# A nanobody against acetolactate synthase

This site on a Rhodobacterales acetolactate synthase posed a mixed chemical problem. A loop offered hydrophobic side chains to be covered and polar backbone groups that would need partners once buried, while tyrosine and glutamate side chains lay nearby.

Target sequence: MIYKTLAPITLALVATAATAQEVIVPSGIDVQLYDVILEPATQTARFRFHAPDIGGENGVSFAQAVPDIQYLCDEIVVPGLAENGWMGGDVVISLSANKVAFGVAHPETIQYFQPFSIQAGACMWEDF

Starting nanobody: QVQLVESGGGLVQAGGSLRLSCAASGFTISDSFFWWYRQAPGKEREWVAAILVSKGSTWYADSVKGRFTISRDNAKNTVYLQMNSLKPEDTAVYYCNVAIRLARFRYDKYWGQGTQVTVSA

Computed backbone of the complex, before any changes:
Amino acid sequence: MIYKTLAPITLALVATAATAQEVIVPSGIDVQLYDVILEPATQTARFRFHAPDIGGENGVSFAQAVPDIQYLCDEIVVPGLAENGWMGGDVVISLSANKVAFGVAHPETIQYFQPFSIQAGACMWEDF
Amino acid sequence: QVQLVESGGGLVQAGGSLRLSCAASGFTISDSFFWWYRQAPGKEREWVAAILVSKGSTWYADSVKGRFTISRDNAKNTVYLQMNSLKPEDTAVYYCNVAIRLARFRYDKYWGQGTQVTVSA
């Protein structure tokens, strides 16, 4: 009677704690990706970044953040979607002074939101 | 040891030009993001320009757009700031800053010691 023991196949799961991922932007402010929401029904991808230095009298305004937001879409979001096989063409980038839950109103937190459409691998700035 | 050394500052009349250099040692600049910042007396440090060395992409603050040009020379391991049409309000200490890529989302950051630029009326 021959017993075959199956060798355990150990998949090395790299359990990265849900930590913010540092992202370098042209203005040099601190930016971390902290959440990605993919919405297949609307073909929309939401990339949510923490940027503690936005807003306020001495902070970075939306107008000053425009080059950073465009950079994030072109250089972080488009490649990240491609790596995951995402075919949707609509993107919303948010910068938030604090990490906040999606879908809950946070009137105390400064946030910038910018929609884009992806056209031929480039992010096209959209109006609301 | 990573080091950034700024040079090329000095006194210049309004409308003149200067070229700043940021010589890097202890790493190769090819996978780095560089910035120029400036700080005038009594003011907050202000971002001026940025370059992603690998792609050559550049960005500028509105106050310097069209007058300043950031560039790199990989063979000399150096980043430059060409400053044209200088104004008295450009008077500041200019700092070079680098983010060296260690991994996709991990960087080491370093500052230079600064170089003084003074623009006389």

All structures and binding effects here were computed, and confirming them would take experiments. Residues are numbered sequentially along each chain, not by an antibody scheme.

Initially, binder F33, W35, W47, A50, W59 and Y107 gathered around the target loop from I24 to G28. Binder K55, R104 and K109 formed salt bridges with target E75, E83 and E22, respectively, and binder F105 lay against target Q21. Each variant was compared with the template, meaning the best design up to that point.

## R101->P

Binder R101, in CDR3, had no lasting contact with the target. Swapping it for proline produced tighter predicted binding than the starting design. Proline made no lasting contact either, so any benefit may have come from restricting the loop's shape. This variant became the template.

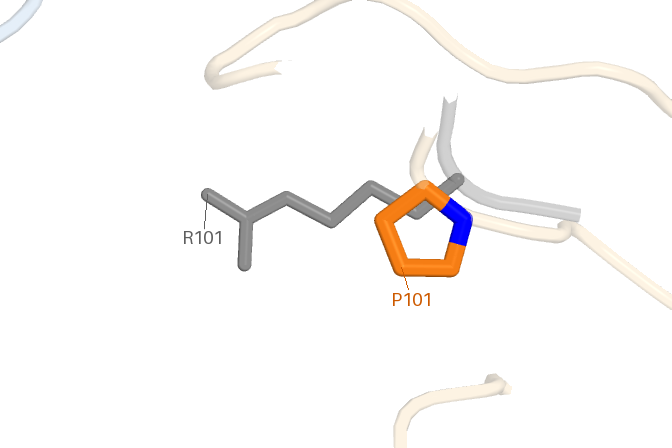
R101->P, with the old side chain gray and the new one orange; target residues, blue in close-ups, are too distant to appear here. In every panel, a dashed line is a polar contact in that particular model; only those that persist from model to model count as bonds in the text.

## R104->I

Binder R104, in CDR3, paired with target E83. The change to isoleucine hurt predicted binding badly. The new side chain only grazed target I9, and losing the salt bridge was a likely cause. Arginine stayed.

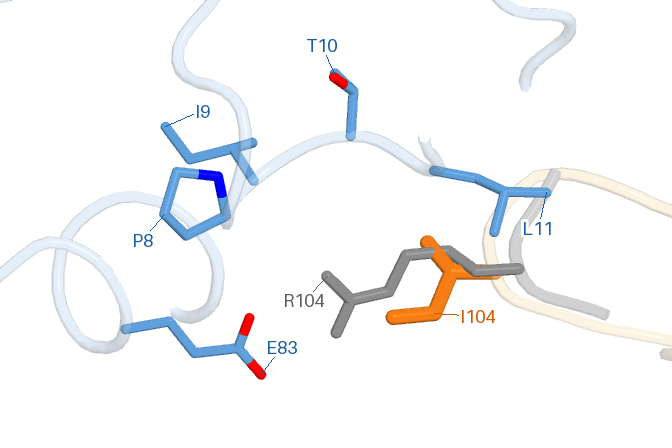
R104->I, with target I9, T10 and E83.

## F105->L

In the template, F105 of the binder's CDR3 rested against target V23. Once it became leucine, the binder was predicted to grip far more loosely. Leucine met target Q21 instead and the binder shifted, suggesting that a smaller aliphatic group could not replace the ring. The swap was dropped.

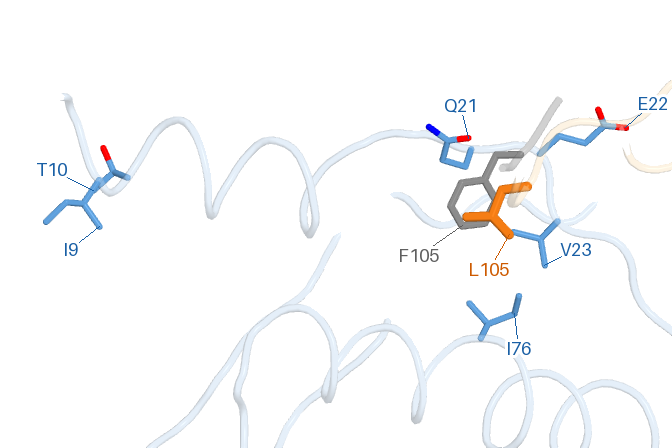
F105->L, with target Q21, E22 and V23.

## F33->Y and F105->D

Binder F33, in CDR1, touched target I24, P26 and Y71, while binder F105 touched target V23. With tyrosine and aspartate in their respective places, predicted binding fell steeply. No reliable placement of the binder emerged, so neither the added hydroxyl nor the new charge could be singled out. Both were discarded.

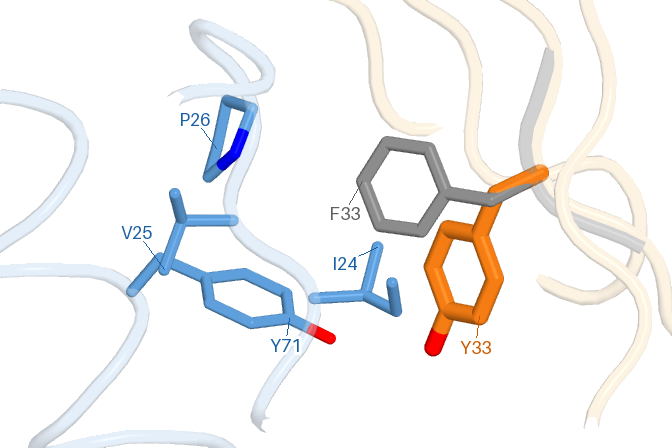
F33->Y, with the variant laid onto the earlier design's pose beside target I24, P26 and Y71.

## Y107->R

Binder Y107, in CDR3, covered target I24. Arginine there produced far looser predicted binding than the template. The complex could not be modelled with confidence, but a charged group was plausibly a poor partner for isoleucine. Tyrosine was retained.

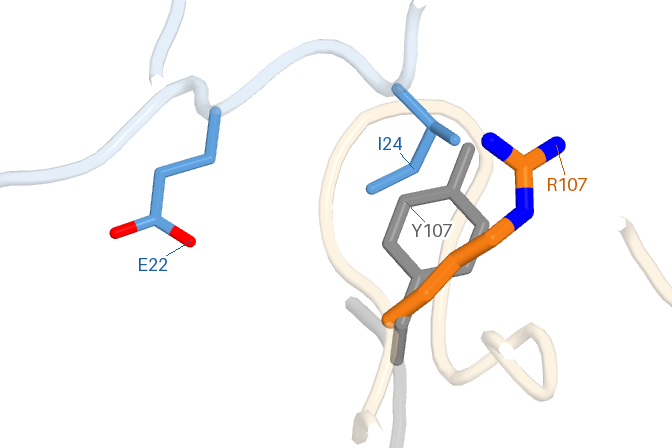
Y107->R, with target E22 and I24.

## F105->Y

This swap added a hydroxyl to binder F105, the ring lying against target V23. The change hurt predicted binding. Tyrosine settled against target Q21 instead, perhaps because its polar tip was less suited to the valine's surroundings. The template kept phenylalanine.

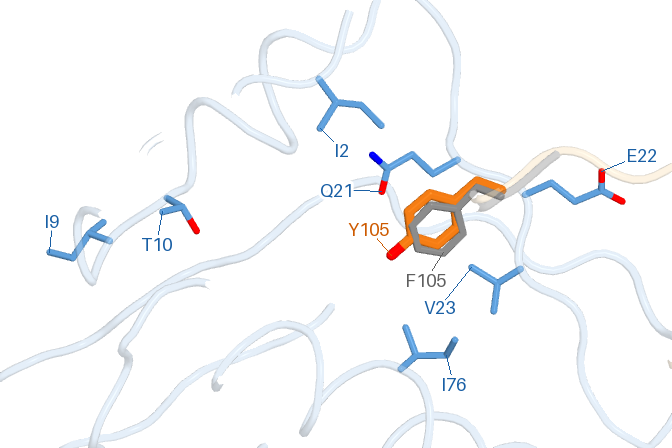
F105->Y, with target Q21, V23 and I76.

## R104->K

Binder R104 still formed its salt bridge with target E83. Once lysine replaced it, the binder was expected to grip about as tightly as the template. Lysine preserved the bridge, suggesting that positive charge mattered more here than arginine's particular shape. The template was unchanged.

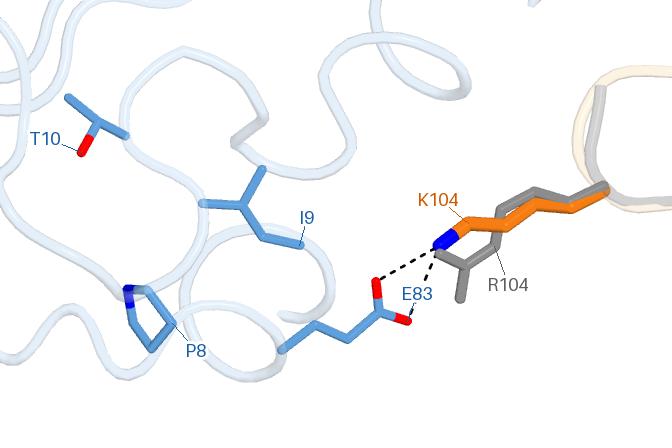
R104->K, with target P8, I9, T10 and E83.

## A50->S

Binder A50, in CDR2, sat against target P26. With serine in place, predicted binding rose. Serine kept that contact and added a hydrogen bond to the P26 backbone, while binder W35 gained one to the backbone of target V25. A small hydroxyl apparently satisfied the loop's backbone without crowding it. This variant became the template.

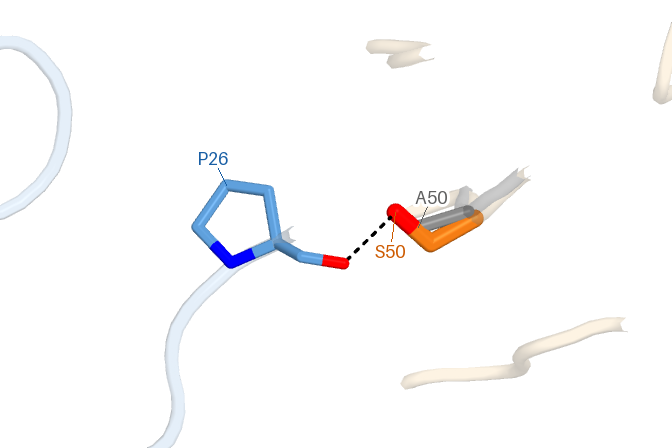
A50->S, with target P26.

## F105->T and K109->R

Binder F105 now touched target Q21 and V23, and binder K109, also in CDR3, paired with target E22. Threonine and arginine at these positions produced far looser predicted binding than the template.

Arginine kept the salt bridge, but threonine merely brushed target Q21 and E22, and binder A99 lost contact with target I24. Removing the ring was the likelier cause, although the swaps were not separated. Neither was kept.

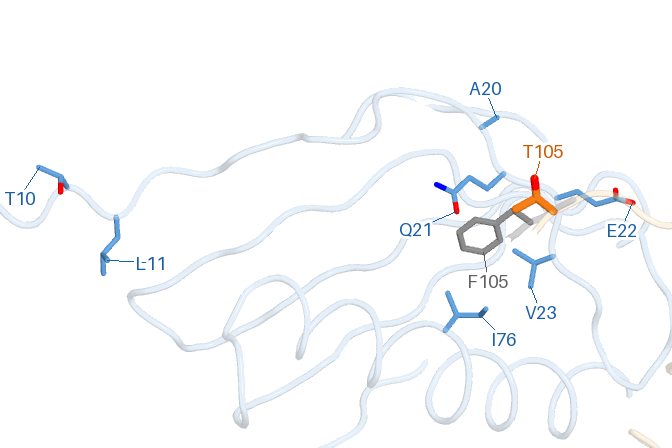
F105->T, with target Q21, E22 and V23.

## S50->A and P101->K

Binder S50 touched target P26 and hydrogen-bonded to its backbone, whereas binder P101 had no regular target partner. Changing them to alanine and lysine hurt predicted binding severely.

Alanine still touched P26, but the hydrogen bond vanished, as did the one from binder W35 to target V25. Lysine found no partner. The lost bonds and a freer CDR3 could both have contributed, and the template stood.

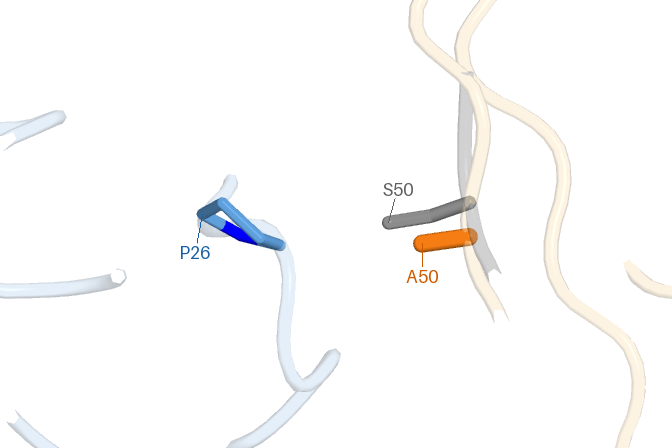
S50->A, with target P26.

## F105->E

Binder F105 lay against target Q21 and V23. Once it became glutamate, the binder was predicted to hold the target far more loosely. The binder moved, leaving glutamate only glancing contacts with target L13, Q21 and E22. Lost packing probably mattered, possibly compounded by repulsion from E22. The swap was rejected.

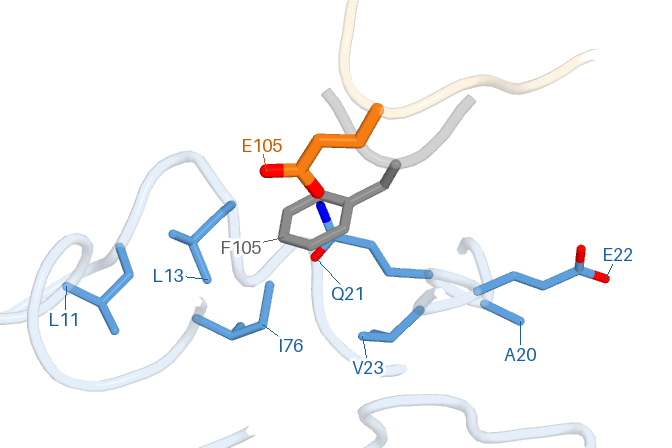
F105->E, with target L13, Q21, E22 and V23.

## W59->Y and R106->V

Binder W59, in CDR2, covered target P26 and Y71, while binder R106, in CDR3, had no persistent target contact. With tyrosine and valine in place, predicted binding rose.

Tyrosine kept both contacts and also reached target P67, while valine made no persistent contact. Binder W47 gained contact with target P67 and binder L52 with target E75, although binder F105 lost target V23. The smaller ring may have let the surfaces settle closer, but an indirect effect of valine could not be excluded. Both swaps entered the template.

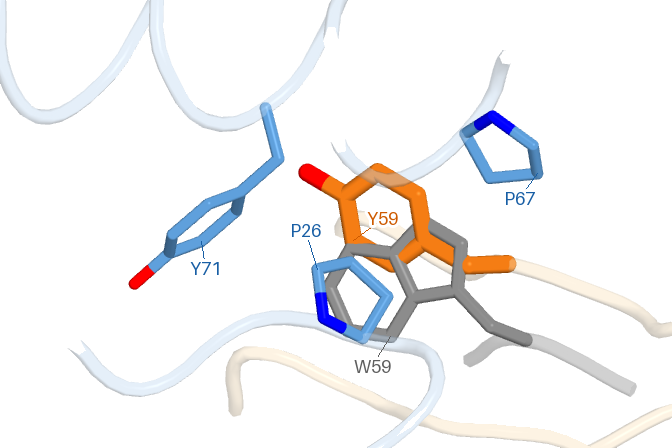
W59->Y, with target P26, P67 and Y71.

## P101->G and R104->V

In this template, neither binder P101 nor R104 touched the target consistently. Swapping them for glycine and valine produced looser predicted binding.

Glycine made no steady contact, valine skimmed target I76, the binder shifted, and binder K109 lost its salt bridge with target E22. A more flexible or reshaped CDR3 could explain this, though neither swap was isolated. Both were dropped.

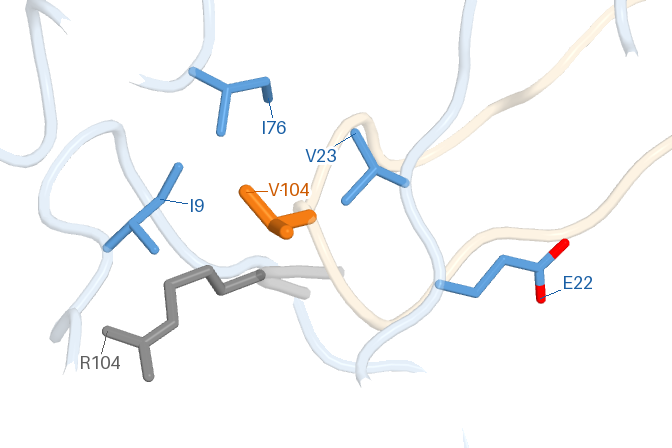
R104->V, with the old binder laid onto the new pose near target I9, E22, V23 and I76.

## S50->A and Y59->W

Binder S50 hydrogen-bonded to target P26, and binder Y59 touched target P26, P67 and Y71. Returning both to their starting residues hurt predicted binding greatly.

Alanine still touched P26, and tryptophan P26 and Y71. However, the bonds from binder position 50 to target P26 and binder W35 to target V25 disappeared. So did the contacts of binder positions 47 and 59 with target P67, and of binder L52 with target E75. Since binder V106 remained, it apparently could not sustain that packing alone. The template was retained.

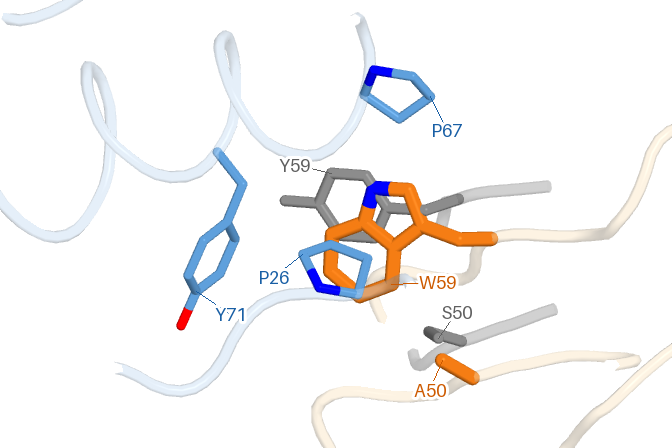
Y59->W and S50->A, with target P26, P67 and Y71.

## D31->E

Binder D31, in CDR1, had no stable target contact. Once it became glutamate, the binder was predicted to grip about as tightly as the template. Glutamate also found no partner, consistent with a conservative swap outside the interface. It was not carried forward.

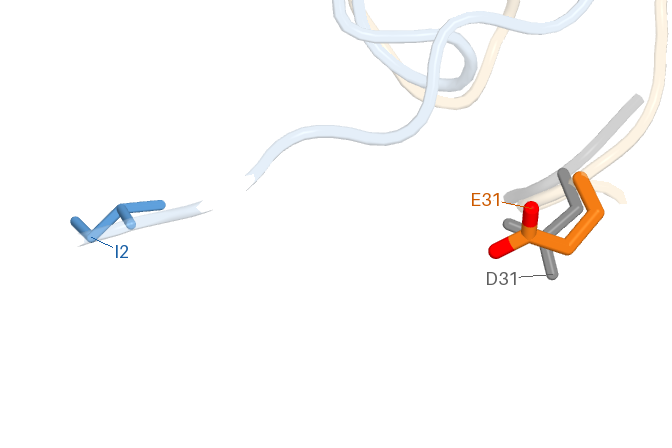
D31->E, with target I2.

## The design with A50->S, W59->Y, R101->P and R106->V

The best design overall carried these four swaps. Its predicted binding was far better than that of the starting nanobody, and its interface was modelled with confidence.

Final sequence: QVQLVESGGGLVQAGGSLRLSCAASGFTISDSFFWWYRQAPGKEREWVASILVSKGSTYYADSVKGRFTISRDNAKNTVYLQMNSLKPEDTAVYYCNVAIPLARFVYDKYWGQGTQVTVSA

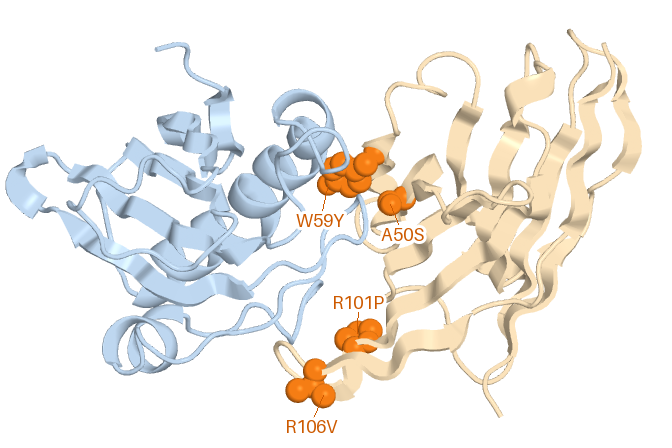
The whole final complex, with the target pale blue, the binder pale orange and side chains that differ from the start as orange spheres.

## What the target wanted from a binder

The predictions favored aromatic side chains around target I24, P26, P67 and Y71, supplied by binder F33, W35, W47, Y59 and Y107. Within that cover, binder W35, W47 and S50 hydrogen-bonded to the target loop's backbone. Serine at binder position 50 and proline at 101 each helped alone, whereas tyrosine at 59 was introduced only alongside valine at 106.

Positive side chains at binder positions 55 and 109 complemented target E75 and E22. Position 104 accepted arginine or lysine, although its salt bridge did not persist in the final model.

The predictions argued against aliphatic residues at binder position 104, arginine at 107, and variants that gave up S50 or P101. They consistently favored phenylalanine at 105, where every replacement tried, even tyrosine, came with weaker predicted binding.